# Minibinder design against a gamma-butyrobetaine hydroxylase-like domain

The target was a gamma-butyrobetaine hydroxylase-like N-terminal domain-containing protein from Hyphomicrobiales, possibly just one domain of it.

Target sequence: MTAPKELRVSKDRKLLTVTFPGHQPFELPAELLRVASPSAEVQGHSPEQRVTVPGKRDVAILKIEPVGNYAVRITFDDFHDTGIFTWNYLHTLGHEKDARWNAYLAELDEKGLSRDR

Starting 78-residue minibinder: MLDIVYDMDLTRREALDLVRAVMRAVRRNEEARRRNPGNRIRMTAEFEFIDPGGETVVSPGEGVVQLIIRDRFEELPQ

Co-folded model of the target and the binder:
């Protein structure tokens, strides 16, 4: 998977715009990135262990750092820094953004959880 | 080549203070990278001041400007 040519963090640090070469940019909210983080803290070691992360409505991006030639690490202002976002995963999140967001909202509702702290 | 870009709204004085601090960090980071050639990634930082009218400026005045910090990463040949 080719690296994006640009990762742009909005002024309020709550939106990441990803531009792959030759493609229209797409936007990923920091909250989506945080609750869909590929970190084991969120994904576990099997699908049954995946955590529904509540209380992240106001989360912001602190820092983005390259990891090799294949990914970035994203540090959030809740100090979650264990998610390694591959180019392939960023691309997948962009294309599945609405579906994943709606599934997340449904999970919160089902479990009696909230986006609010 | 990957650009990581942070958009900011700052007073011109805040922007200058930030740029000075970041330039010190960039210089030290480049020295550290030269001592670790196994990584083979070049990093540079670029700074751009944009006034409220959307024009790039080279020196601050009063008011608020948009500061764009762009970290540029290149993979170097083996």
């Amino acid at each position: 998977m080719t690296a994006p040519k640009e990762l742009r963090v909005s002024k309020d640090r709550k939106l990441l715009t990803v531009t792959f070469p030759g493609h229209q940019p797409f936007e990923l909210p920091a909250e989506l990135l945080r609750v869909a983080s590929p970190s084991a803290e969120v994904q576990g070691h099997s699908p049954e262990q995946r955590v529904t992360v509540p209380g992240k409505r106001d989360v912001a991006i602190l820092k983005i750092e390259p990891v090799g030639n294949y990914a970035v690490r994203i540090t959030f202002d809740d100090f979650h820094d264990t998610g390694i976002f591959t180019w392939n995963y960023l691309h997948t999140l962009g294309h599945e953004k609405d579906a994943r967001w709606n599934a997340y909202l449904a999970e919160l509702d089902e479990k009696g959880l909230s986006r609010d702290r | 080549m990957l650009d990581i870009v942070y958009d900011m709204d700052l007073t011109r004085r805040e922007a200058l203070d930030l740029v000075r601090a970041v330039m010190r960090a960039v210089r030290r980071n480049e020295e550290a990278r030269r001592r670790n050639p196994g990584n083979r990634i070049r990093m540079t930082a670029e700074f751009e001041f944009i006034d409220p009218g959307g024009e790039t400026v080279v020196s601050p005045g009063e008011g608020v400007v948009q500061l764009i910090i762009r970290d540029r990463f290149e993979e170097l040949p083996q």

The site centred on target strand residues K5–V9 and I64–P66, along with nearby loops and W87. The binder's first strand paired with the K5–V9 strand through backbone hydrogen bonds.

All structures and binding effects described here were computed, not measured. Each step made replacements in the parent sequence, the best design up to that point, and was compared with it.

## Step 1: Y6F, R70F, E75K

With Y6F, R70F and E75K, predicted binding was weaker. Binder Y6 had touched target V9 and hydrogen-bonded to the I64 backbone, while binder E75 had hydrogen-bonded to target N69. The variant could not be placed reliably. Losing those polar groups may have outweighed any relief from removing binder R70's positive charge near target R8.

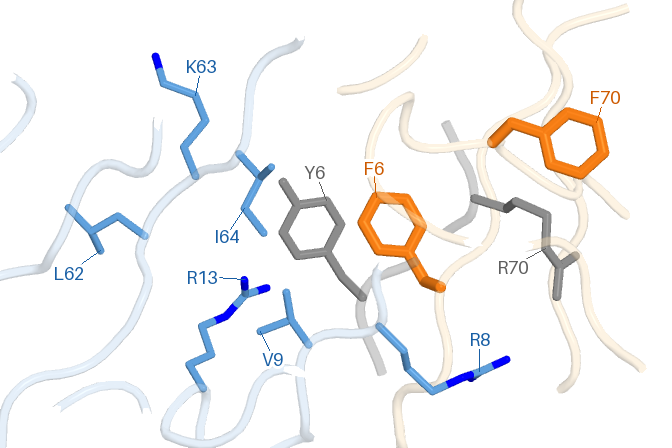
Y6F and R70F overlaid on the parent's pose near target R8, V9 and I64, with old side chains gray, new ones orange and target residues blue. Here and below, any dashes link polar atoms that lie close in one sampled model; the description keeps to bonds found in a majority of the models.

## Step 2: D3E, A21S, F73W

D3E, A21S and F73W made predicted binding stronger, and all were carried forward. Binder E3 kept the backbone bonds to target K5 and L7, although its acid lay near target E6. Binder W73 offered target P66 a broader ring, and S21 made no lasting contact. Binder M8 reached target R13, while binder D7 lost its bonds to target R8 and V9. No single replacement could be credited.

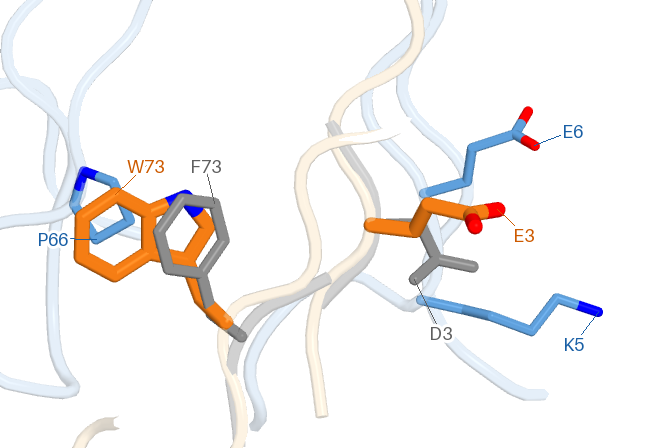
D3E and F73W with target K5, E6 and P66.

## Step 3: L2N, Y6I, I41F

Predicted binding was far weaker with L2N, Y6I and I41F, and no dependable pose emerged. Binder L2 had nestled against target P4, E6, L7 and W87, a largely nonpolar patch that probably suited asparagine poorly. Isoleucine lacked binder Y6's hydroxyl, and binder I41 had only grazed target N69.

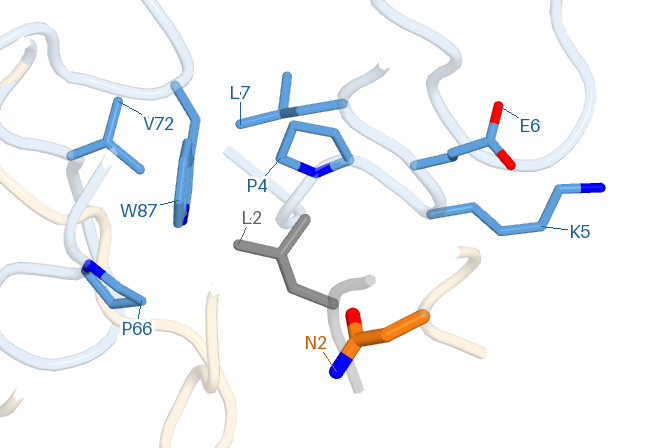
L2N overlaid on the parent's pose near target P4, L7 and W87.

## Step 4: V5A, Y6N, D9N

Together, V5A, Y6N and D9N left predicted binding much weaker. The model found no convincing placement. The smaller side chains presumably covered less of target E6 and R8 (binder position 5) and of V9 and K63 (position 6). Neutral asparagine could not keep binder D9's salt bridge to target K11.

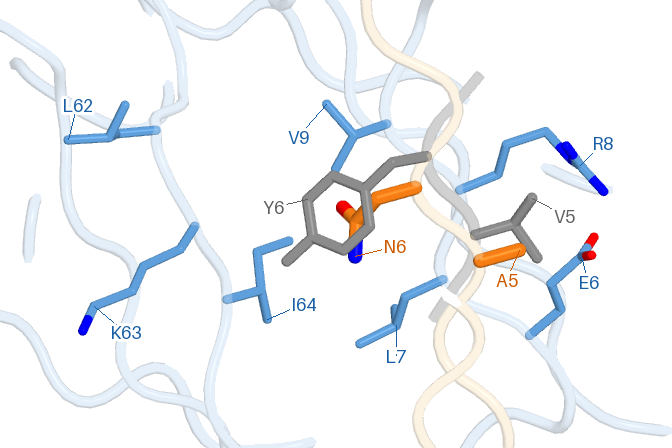
V5A and Y6N with target E6, R8, V9 and I64.

## Step 5: L2H, E3K, Q66W

L2H, E3K and Q66W gave far weaker predicted binding, with an uncertain pose. Histidine put a polar ring where leucine had met target L7 and W87. Lysine at binder position 3 might have been expected to complement target E6, but any such benefit did not rescue the combination. Binder Q66 had only brushed target K11.

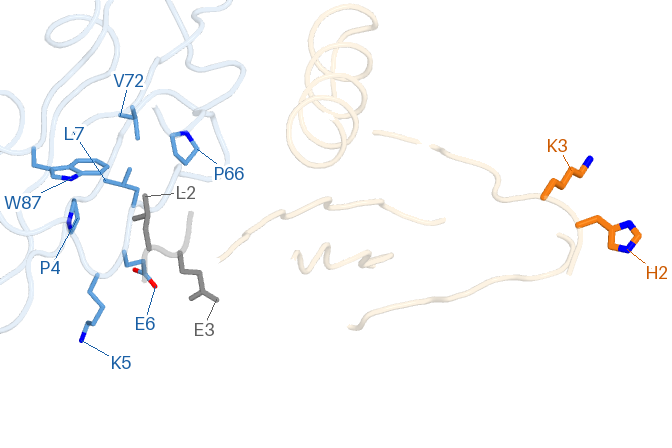
L2H and E3K overlaid on the parent's pose near target K5, E6, L7 and W87.

## Step 6: V5I

V5I alone produced stronger predicted binding and joined the parent sequence. Like valine, isoleucine lay against target E6 and R8 and made backbone bonds to L7 and V9. It kept the branched shape that suits strands, and its extra carbon may have improved the fit. In the following loop, binder D7 and D9 gained backbone bonds to target K11 and binder L10 met target R13, though the D9–K11 salt bridge disappeared.

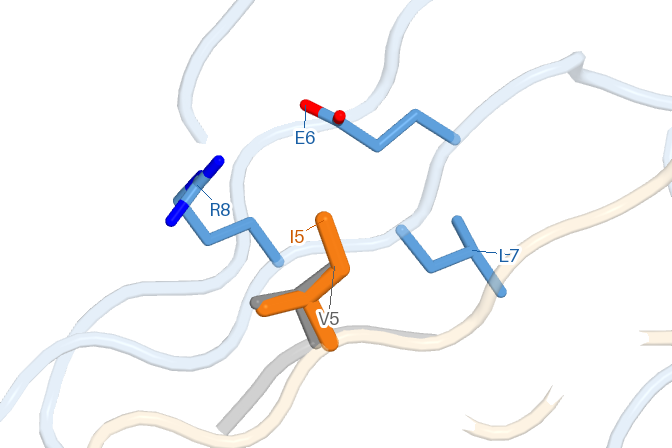
V5I with target E6, L7 and R8.

## Step 7: D71I

Predicted binding was about the same after D71I, so the parent sequence stayed. Neither side chain held a steady contact with the target. Binder D9 regained its salt bridge to target K11, perhaps offsetting the contacts that binder L2, I4 and Y6 lost with target W87, P66 and K63, respectively.

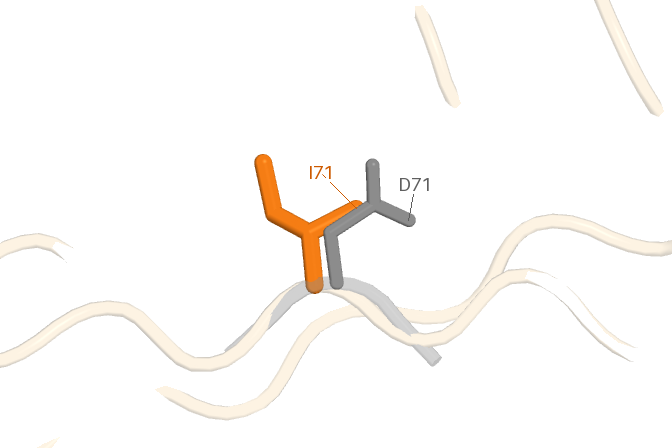
D71I, with no target residue near enough to draw.

## Step 8: L2Q, D9E

The pair L2Q and D9E made predicted binding much weaker. No trustworthy pose remained. Glutamine was another polar substitute for the leucine against target P4, L7 and W87, making it the likelier cause. D9E kept the charge at a position bonded to target K11 through its backbone, but was not tested separately.

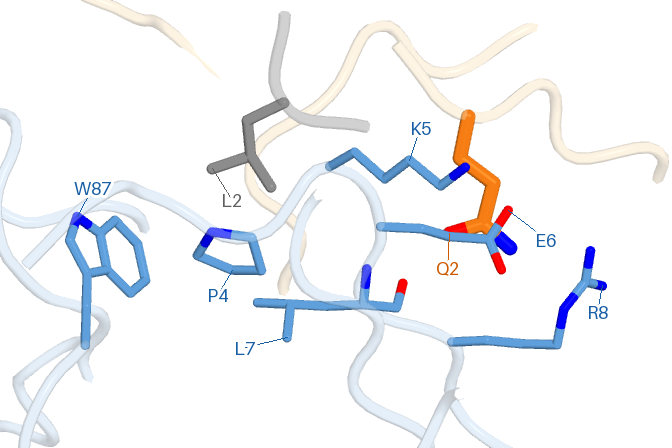
L2Q overlaid on the parent's pose near target P4, L7 and W87.

## Step 9: E3H

With E3H alone, predicted binding was far weaker, and the binder's placement became unreliable. The contacts did not explain this: histidine could in principle keep the backbone bonds to target K5 and L7, and it removed a negative charge near target E6. That apparent repulsion was therefore a poor guide to the outcome.

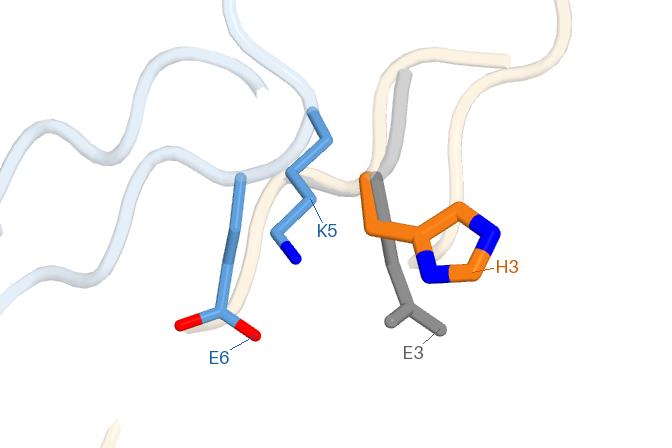
E3H with target K5 and E6.

## Step 10: E3D, Y6P, D9F

Much weaker predicted binding followed E3D, Y6P and D9F, with no credible pose. Proline lacks a backbone NH and probably disrupted the pairing strand, besides removing binder Y6's contacts with target V9, K63 and I64. D9F put a nonpolar ring beside target K11, while E3D restored the starting residue.

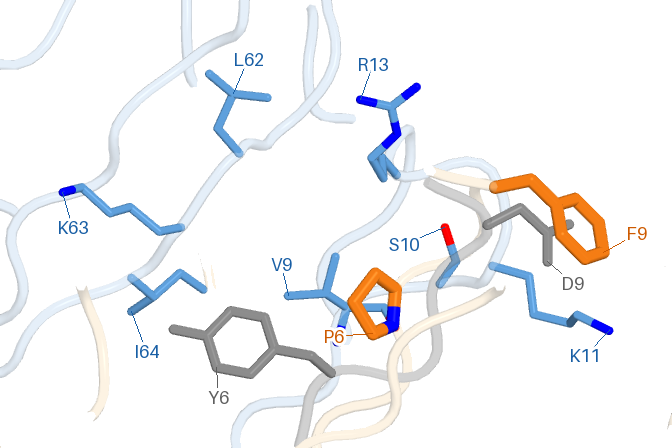
Y6P and D9F overlaid on the parent's pose near target V9, K11 and I64.

## Step 11: V26I, E48R

V26I and E48R made predicted binding far stronger, and both were carried forward. Neither position touched the target consistently, before or after, so the effect was probably indirect, perhaps through the binder's own fold or charge. Binder D7 recovered its salt bridge to target R8, and binder M8 met target K11. Binder I4 lost contact with target L7 and P66, and binder D9 lost its backbone bond to target K11.

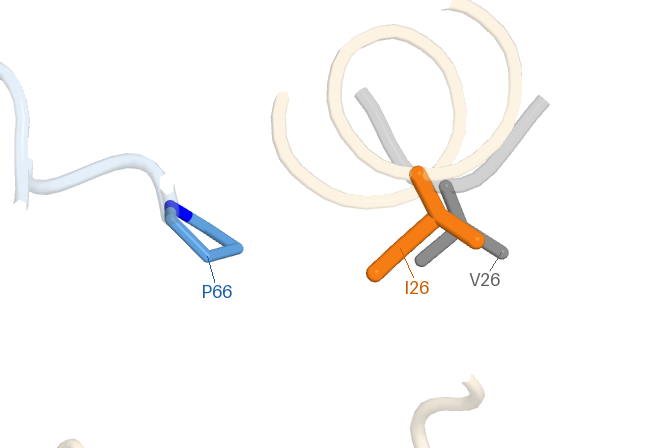
V26I near target P66, with the previous binder overlaid on the new pose.

## Step 12: A25K, I41P

Predicted binding became far weaker with A25K and I41P, and the binder shifted. In its helix, A25 had skimmed target E65 and P66; lysine only skimmed E65, forming no salt bridge. Proline lost binder I41's contact with target N69 and may have distorted the second strand. Binder D7's bonds to target R8 and V9 also disappeared.

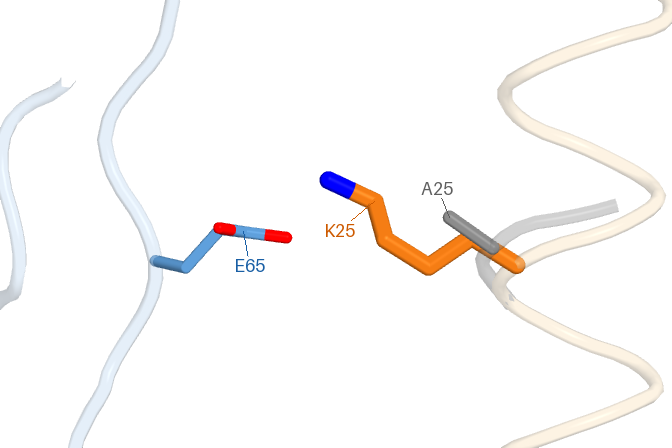
A25K near target E65, with the previous binder overlaid on the new pose.

## Step 13: L18A, S21D

L18A with S21D resulted in much weaker predicted binding. Binder helix residues L18 and S21 had rested against target K63 and E65; both contacts vanished as the binder moved. Alanine was probably too short, and aspartate may have been repelled by E65. Binder Y6 also lost target K63, and binder D7 lost its backbone bond to target V9.

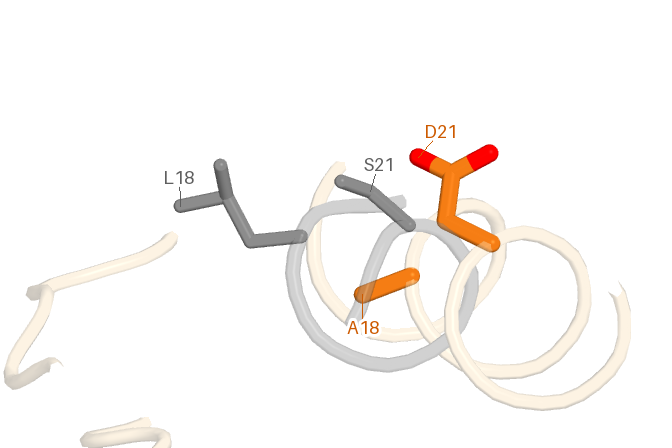
L18A and S21D, with the previous binder overlaid on the new pose and no target residue near enough to draw.

## Step 14: I4M, Y6D, W73F

For I4M, Y6D and W73F, predicted binding was far weaker and the pose was unresolved. Methionine replaced a branched side chain against target I64, and aspartate put a charge where tyrosine had covered target V9 and K63. Binder W73, by then touching target A3 and N69, reverted to a smaller ring. Any of these could have contributed.

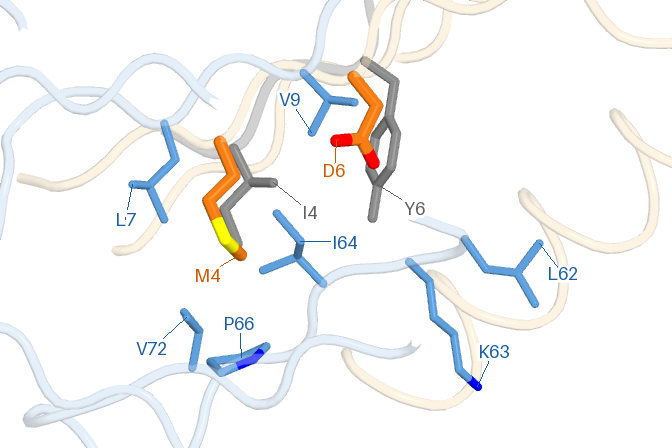
Y6D and I4M with target L7, V9, K63 and I64.

## Step 15: E3D, M8F

E3D and M8F left predicted binding much weaker. Their own contacts explained little: binder D3 kept its backbone bonds without approaching target E6, and binder F8 still touched target V9, K11 and R13. Elsewhere, binder D7, L18 and V22 no longer rested against target R8, K63 and P66, respectively, suggesting a subtly poorer fit.

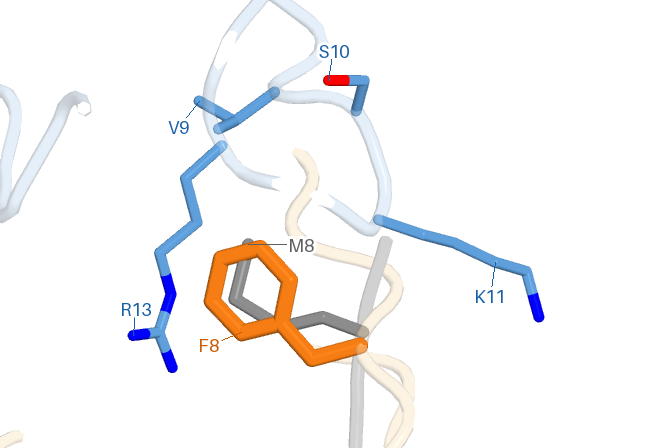
M8F with target V9, S10, K11 and R13.

## Step 16: L10E, D71I

L10E and D71I left predicted binding essentially unchanged, and neither was kept. Binder L10 had grazed target R13, but glutamate formed no lasting contact despite its opposite charge. Binder position 71 touched target P66 as either aspartate or isoleucine. Small contact gains and losses elsewhere apparently balanced out.

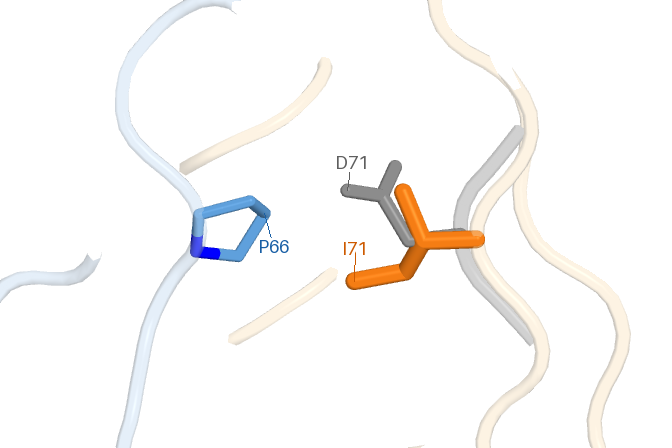
D71I with target P66.

## What the predictions favored

The best design came from step 11 and carried D3E, V5I, A21S, V26I, E48R and F73W. Its interface was modelled with confidence, and its predicted binding was far stronger than the starting design's.

Final sequence: MLEIIYDMDLTRREALDLVRSVMRAIRRNEEARRRNPGNRIRMTAEFRFIDPGGETVVSPGEGVVQLIIRDRWEELPQ

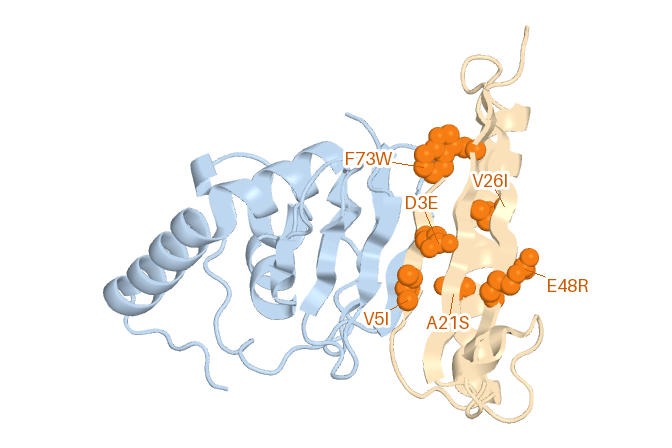
The final complex, with the target pale blue, the binder pale orange and side chains differing from the start as orange spheres.

The predictions favored a binder strand paired with target K5–V9. It carried nonpolar L2 against target P4, L7 and W87, branched I4 against target I64, and Y6 covering target V9 and K63 while bonding to the I64 backbone. Every variant replacing binder L2 or Y6 lost its pose, though always alongside other replacements. Single replacements gave clearer evidence, favoring isoleucine over valine at binder position 5 and glutamate over histidine at position 3.

Beyond that strand, the favored design placed acidic D7 by target R8 and flexible M8 by target V9, K11 and R13. Its helix laid L18, S21 and V22 against target K63, E65 and P66, while binder I41 and W73 met target N69. Binder position 71 tolerated an acid or a nonpolar side chain, and the pair I26 and R48 helped without steady contact.

On the evidence of combined replacements, the predictions argued against polar residues at binder position 2, proline in the contacting strands, a shortened side chain at position 18 and an acid facing target E65.